Nanobody variants against a cadherin domain of human protocadherin gamma-A9

Our target is a cadherin domain of human protocadherin gamma-A9: AQRIYRVKVLENVPPGTWLLTATASDLDEGINGKVAYKFWKINEKQSLLFQLNENTGEISTAKSLDYEECSFYEMEIQAEDGGGLKGWTKVLISVEDVNDNRPEV

Our starting binder is a nanobody of 118 residues: QVQLQESGGGLVQAGGSLRLSCTTSGFTWSYGPISWFRQAPGEEREFVGRIKFSDGITRYADSVKGRFTISRDNAKNTFYLQMNSLKTEDTAVYYCAAQLRYNANGYWGQGTQVTVSS

Predicted complex (target, then binder):
Amino acid sequence: AQRIYRVKVLENVPPGTWLLTATASDLDEGINGKVAYKFWKINEKQSLLFQLNENTGEISTAKSLDYEECSFYEMEIQAEDGGGLKGWTKVLISVEDVNDNRPEV
Amino acid sequence: QVQLQESGGGLVQAGGSLRLSCTTSGFTWSYGPISWFRQAPGEEREFVGRIKFSDGITRYADSVKGRFTISRDNAKNTFYLQMNSLKTEDTAVYYCAAQLRYNANGYWGQGTQVTVSS
């Protein structure tokens, strides 16, 4: 079974903000050893907004997000081990509108 | 409740060193990473570096690589940003942030001012 990553993020978080880290165990297909990660399905706009570390599976923002432009992103990540075994997972990113007041929690 | 408190900011001459602390409460939760950001007046917040909570692996912005080091005190819920070879362009308010799994908004401290004079 394929795992789906879901994450929420405010639209104005700074570039470089960590969103999630995909791991080989989350893709579940017997993937072992050193793993390479890449975006499997991503459009040109998404590739400008997000970055993926091919060695660690870390996904972070590359630019500030704009809720009014797009409030939801869907992409797929492929992991491949040294033996050529591949796994896929889906990433869902929900963008939240900025609160003009800084909330106290 | 997760809370973060930065400390250790101050005035330092260029070429000097300073160590910032980020004290967290609610440590027993499964965090994402602890990140440091900075913001100079009139600029947007800039990524400085990150340490993964689970394994201690670090990552740094190119502008600080080789000069700044992030570490963790395993006996305390405290993370450090060691800043060496400081430059005037490092002047900023420094923030630490802790992120939760599935919620990248996370929690932020209130910041600590670092001023590097020539």

The site runs along a target strand carrying Lys8, Val9 and Leu10, then through a loop from Val13 to Trp18, with Glu58 nearby. The nanobody's third binding loop, CDR3, pairs with that strand, its framework covers the target's Pro14 and Gly16, and all three binding loops meet at Trp18. Numbering is sequential along each chain and follows no antibody scheme. All structures and binding effects here are model predictions, and none should be taken as an experimental finding. Each trial alters the nanobody and is compared with the running best, initially the starting design.

Trial 1 is P33M, in CDR1, where the proline rests against the target's Trp18. The substitution is predicted to be deleterious. No reliable bound pose emerges, so we can only infer that a long, flexible methionine fits beside the indole less well than a compact ring.

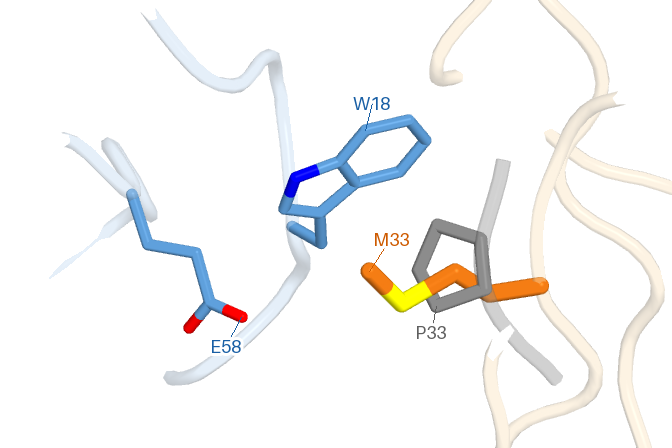
P33M near target Trp18 and Glu58, with the old side chain gray, the new one orange and target residues blue. The close-ups each come from a single predicted structure, whose polar contacts are dashed; only those that persist from model to model count as bonds in the text.

Trial 2, R59Y, replaces a CDR2 arginine that forms a salt bridge with the target's Glu58. This is predicted to destabilize the complex, and the binder's placement becomes uncertain. Tyrosine has no positive charge, so losing the ion pair is a plausible cause.

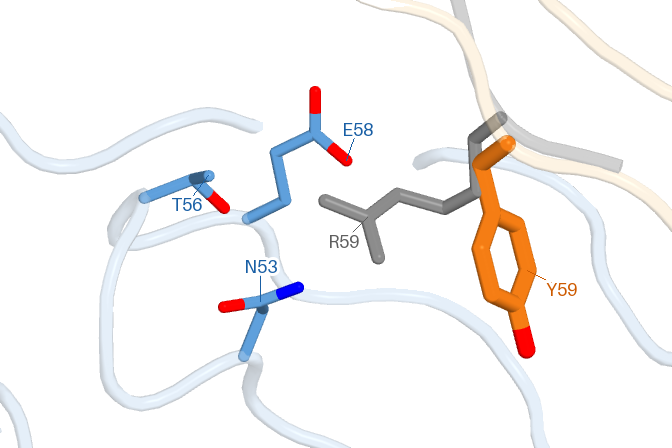
R59Y beside target Asn53, Thr56 and Glu58.

In trial 3 we move to CDR3 with A104P+N105Y. Ala104 shares a backbone hydrogen bond with the target's Lys8 and touches its Val9 and Leu19. Asn105 lies against target Val9 and Leu10, hydrogen bonding to the Leu10 backbone and to Glu96. The pair is predicted to be strongly deleterious, leaving no dependable pose. Proline lacks an amide hydrogen and could disrupt strand pairing, though the trial does not separate the two substitutions.

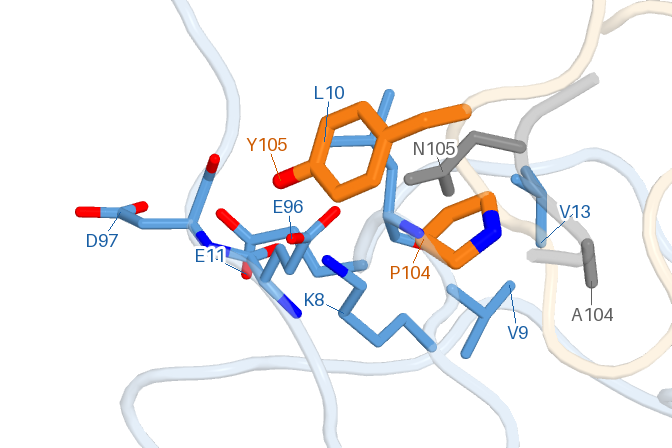
A104P+N105Y laid onto the earlier pose, near target Lys8, Val9, Leu10 and Glu96.

Trial 4, A104M, changes only that alanine, which sits against the target's Lys8, Val9 and Leu19. A large destabilization is predicted. The new contacts cannot be assigned, but methionine may be too long for a spot where the backbones approach so closely.

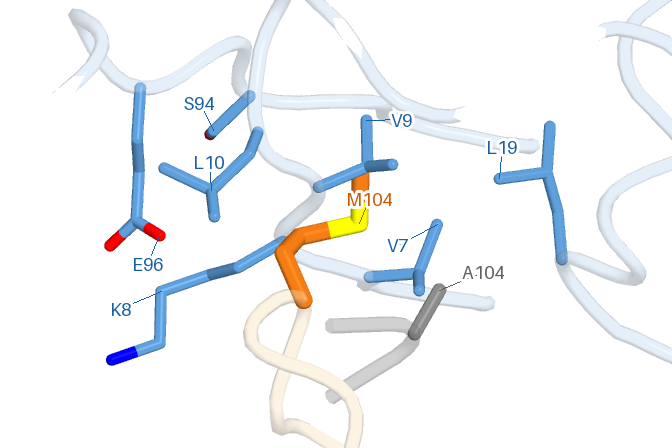
A104M superimposed on the earlier pose, near target Lys8, Val9 and Leu19.

Trial 5 is K52F, at a CDR2 lysine with no lasting target contact. It is predicted to stabilize the complex greatly, and this variant becomes the running best. Phe52 lies against the target's Trp18 and Glu58, while the binder's Arg50 loses its salt bridge to Glu58. Covering more of the tryptophan with an aromatic ring probably outweighs that loss.

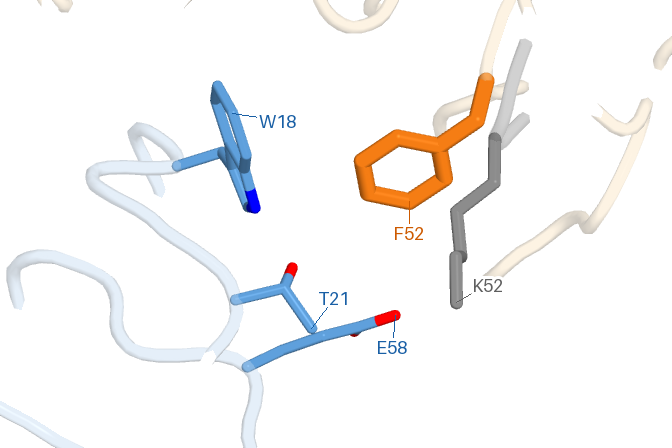
K52F with target Trp18, Thr21 and Glu58.

Trial 6, P33E+N105Y, changes the proline on the target's Trp18 and the asparagine that meets its Val9, Leu10 and Glu96. The combination is predicted to be highly deleterious, and the model settles on no clear arrangement. A carboxylate may be costly to bury beside the indole, but the tyrosine could contribute too.

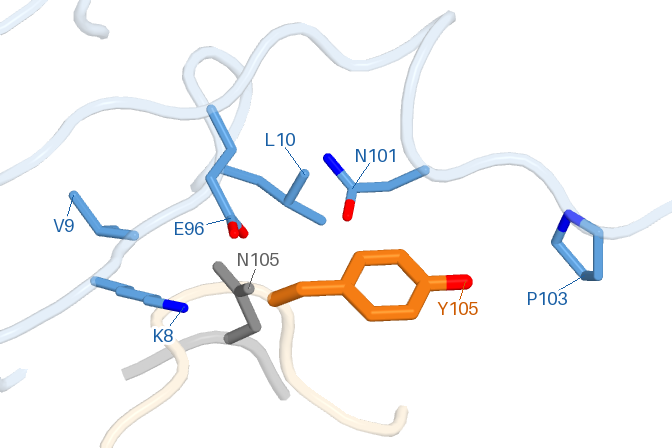
N105Y laid onto the earlier pose, near target Val9, Leu10 and Glu96.

Trial 7 is G32L+N105G. Gly32 in CDR1 only grazes the target's Trp18, while Asn105 holds the target contacts just described. Together they are predicted to destabilize the complex severely. Without a trustworthy pose, crowding by leucine and a loosening of CDR3 by glycine both remain possible.

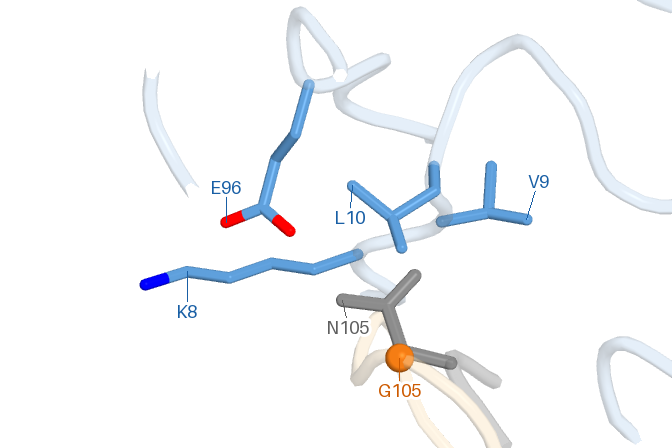
N105G placed on the earlier pose, with target Lys8, Val9, Leu10 and Glu96.

In trial 8, P33G+L100K, both positions are near the target's Trp18: Pro33 rests on it, and Leu100 in CDR3 brushes it. The prediction is strongly deleterious, with the binding geometry unresolved. Glycine removes a packing surface and frees the backbone, which might explain the result, although the lysine's share is unknown.

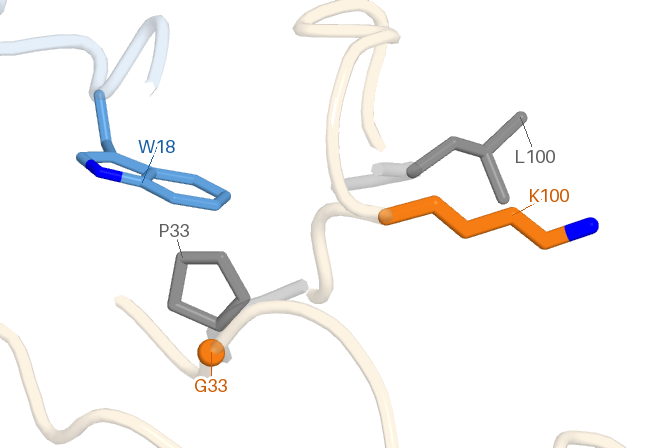
P33G+L100K around target Trp18.

Trial 9, G106L, puts a side chain on a CDR3 glycine that makes no consistent contact. This is predicted to be beneficial, and it joins K52F in the running best. Leu106 reaches the target's Val13, Pro14 and Thr17, probably burying nonpolar loop surface that glycine leaves uncovered.

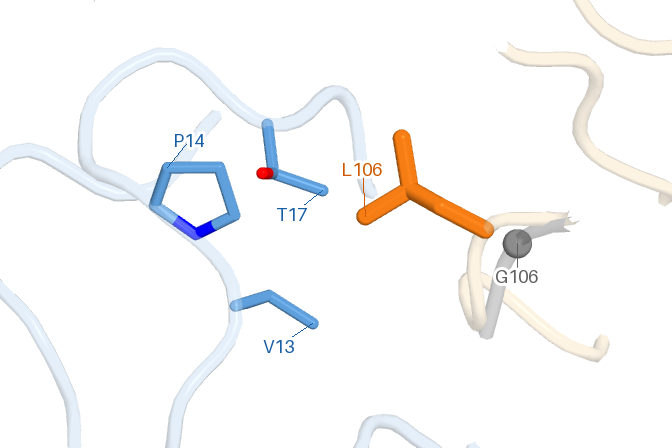
G106L with target Val13, Pro14 and Thr17.

Trial 10 is P33A+L100K, again at the proline on the target's Trp18 and the leucine at its edge. The pair is predicted to stabilize the complex, and both substitutions are carried forward. Ala33 keeps the tryptophan contact, and Lys100 remains marginal. Elsewhere, the binder's Tyr102 gains target Tyr5 and Leu20, while its Ala104 loses target Leu19, so CDR3 may settle differently. Comparison with trial 8 suggests that position 33 needs at least a small side chain, though the backgrounds differ by G106L.

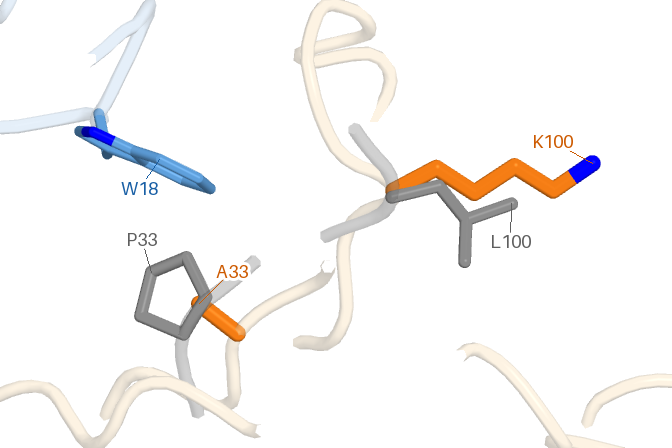
P33A+L100K around target Trp18.

Trial 11, R50E, reverses the charge of a CDR2 arginine that hydrogen bonds to the target's Gly16 backbone and leans on its Trp18. The effect is predicted to be severely deleterious, and no convincing pose is found. Glutamate cannot donate a hydrogen bond to a backbone carbonyl, and the target's Glu58 may repel it.

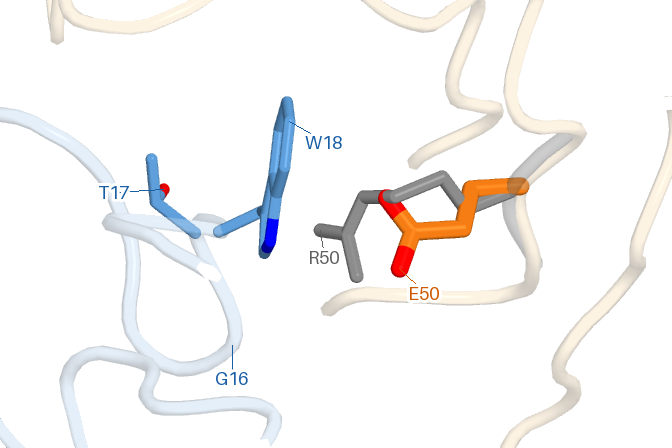
R50E overlaid on the earlier pose, with target Gly16, Thr17 and Trp18.

Trial 12 is F52W+Y102M. Phe52 contacts the target's Trp18 and Glu58, while Tyr102 touches target Tyr5, Val7 and Leu20 and pairs with the Lys8 backbone. A large loss of complex stability is predicted. Trp52 keeps the same partners, but Met102 retains only Tyr5 and Leu20. Weaker strand pairing is a reasonable explanation, although the larger ring at 52 could also matter.

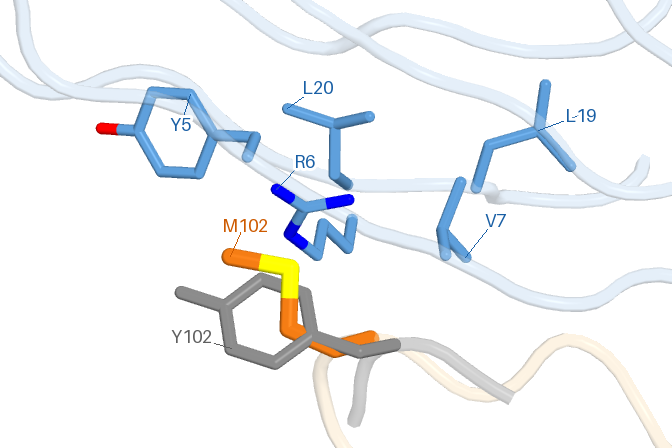
Y102M near target Tyr5, Val7 and Leu20.

Trial 13 takes N105Y alone, at an asparagine whose only steady partner is now the target's Leu10. It is predicted to be neutral, so the running best keeps asparagine. Tyr105 touches target Leu10 and Pro103, and the binder's Arg101 reaches target Trp18, without net benefit. This tolerance points toward A104P and P33E as the trouble in trials 3 and 6, with the caution that the background has changed.

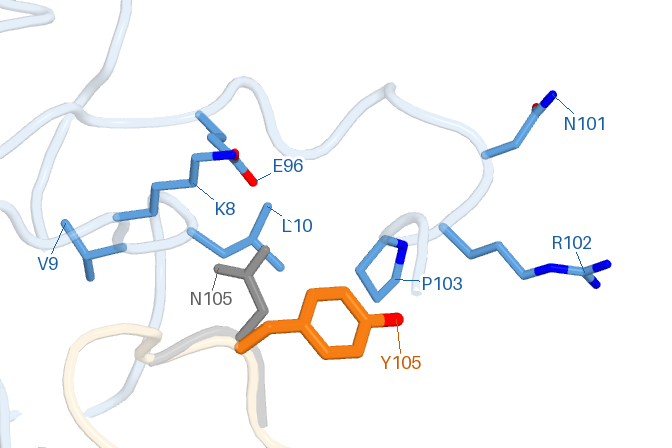
N105Y near target Leu10, Glu96 and Pro103.

Trial 14 is R59S+Q99F. Arg59 pairs with the target's Glu58, and Gln99 in CDR3 lies against target Trp18 while hydrogen bonding to its backbone. These substitutions are predicted to be very deleterious, and the bound orientation is uncertain. Neither new side chain can reproduce the old polar interaction, so either or both may be responsible.

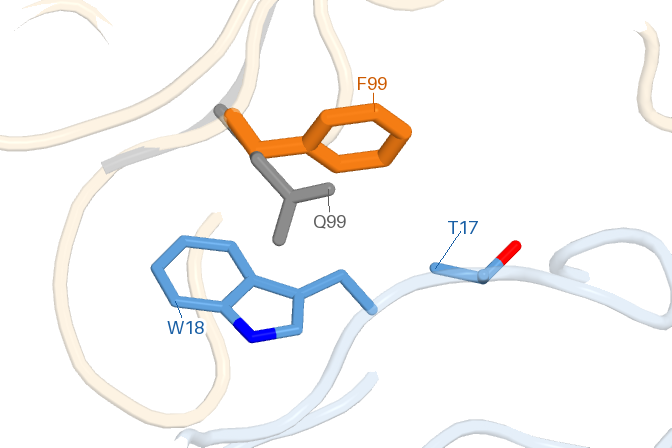
Q99F laid onto the earlier pose, beside target Thr17 and Trp18.

Trial 15, N103D+L106I, stays within CDR3. Asn103 skims the target's Val7 and Lys8, and Leu106 covers its Val13 and Thr17. The complex is predicted to be greatly destabilized. Asp103 finds no steady partner, despite the nearby lysine, and Ile106 keeps only Val13. The binder's Tyr102 also loses target Leu20 and its backbone bond to Lys8, suggesting a disturbance along the loop.

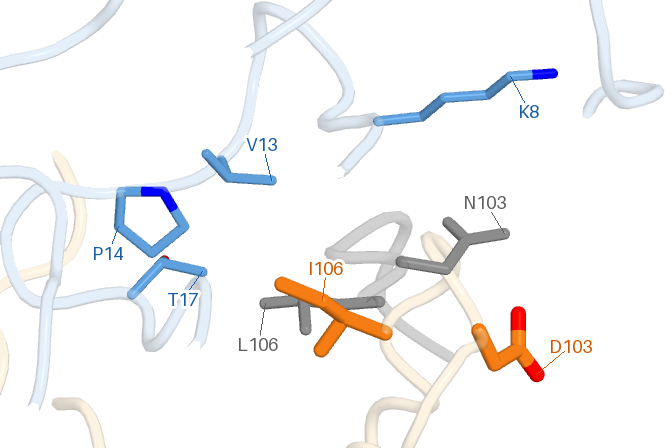
N103D+L106I with target Lys8, Val13, Pro14 and Thr17.

In trial 16, R59I replaces the arginine that lies along the target's Glu58 and pairs with its charge. The substitution is predicted to be strongly deleterious. Ile59 makes only glancing contact with target Asn53, Thr56 and Glu58. The binder's Arg50 picks up a salt bridge to that glutamate, apparently without compensating. As with tyrosine, the likely loss is a positive charge with long reach.

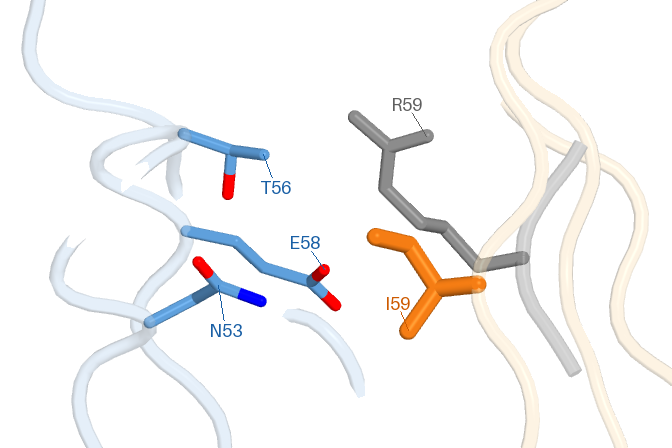
R59I beside target Asn53, Thr56 and Glu58.

Trial 17 is A104L, at the alanine that bonds to the target's Lys8 backbone and touches its Val9. It is predicted to destabilize the complex substantially. Leu104 preserves both interactions, so the contacts do not explain the result. Strain from extra bulk would be consistent with the methionine variant.

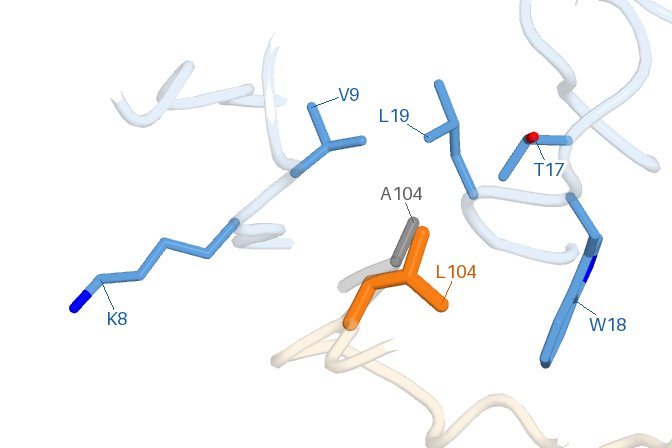
A104L near target Lys8, Val9 and Leu19.

Trial 18, F52S+N105D, replaces the ring on the target's Trp18 and Glu58 and the asparagine on its Leu10. A strongly deleterious effect is predicted. Ser52 has no stable contact, and Asp105 keeps Leu10 but brings a negative charge close to target Glu96. The binder's Tyr102 also loses its backbone bond to target Lys8. Lost packing and charge repulsion may both contribute.

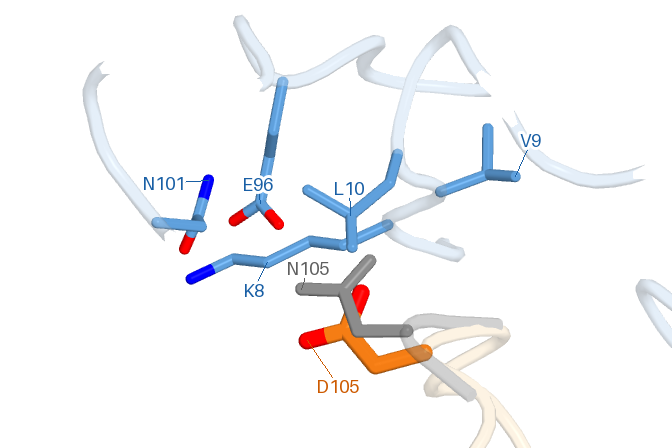
N105D near target Lys8, Leu10 and Glu96.

Trial 19 is R50H+A104V. Arg50 engages the target's Gly16 backbone and Trp18, while Ala104 meets its Lys8 and Val9. The pair is predicted to destabilize the complex. His50 stays on Trp18 but loses the hydrogen bond. Val104 adds a backbone bond to target Leu10 and contact with Leu19, yet the binder's Tyr102 leaves target Tyr5 and Leu20. The losses seem to outweigh the gains, and neither substitution can be singled out.

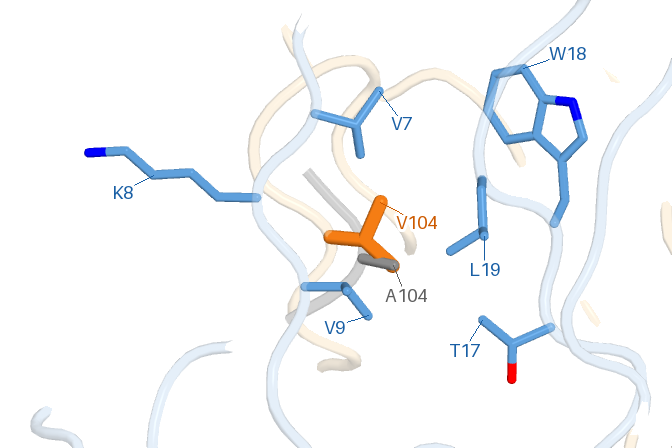
A104V near target Lys8, Val9 and Leu19.

The best design overall is therefore the one from trial 10, P33A+K52F+L100K+G106L, predicted to form a far more stable complex than the start, with a confidently modelled interface. Here is its sequence: QVQLQESGGGLVQAGGSLRLSCTTSGFTWSYGAISWFRQAPGEEREFVGRIFFSDGITRYADSVKGRFTISRDNAKNTFYLQMNSLKTEDTAVYYCAAQKRYNANLYWGQGTQVTVSS

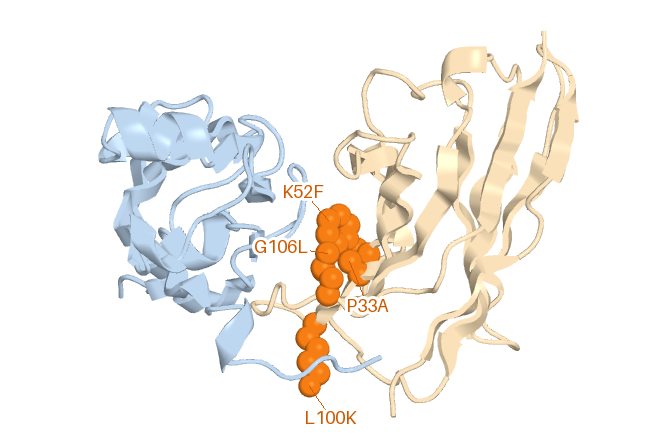
The final complex, with the target pale blue, the binder pale orange and the side chains that differ from the start as orange spheres.

So what does this target want from a binder? The predictions favor surrounding its Trp18 with a phenylalanine at binder position 52, a compact alanine or proline at 33, and Arg50 and Gln99, which also hydrogen bond to the target loop's backbone. They favor arginine at 59 opposite the target's Glu58, and leucine at 106 over its Val13 and Thr17. The framework's Phe37, Arg45 and Trp108 cover target Pro14, although no trial tests them.

Along the target strand, the predictions favor backbone pairing with Lys8 through the binder's Tyr102 and a small alanine at 104. Binder position 105 accepts asparagine or tyrosine, and Lys100 is accommodated, though its own contribution is unknown. They argue against long side chains at 104, a negative charge at 50, and uncharged replacements at 59. They also disfavor methionine at 33 and, less certainly because the evidence comes from paired substitutions, glycine at 33, proline at 104 and acidic residues at 33, 103 or 105.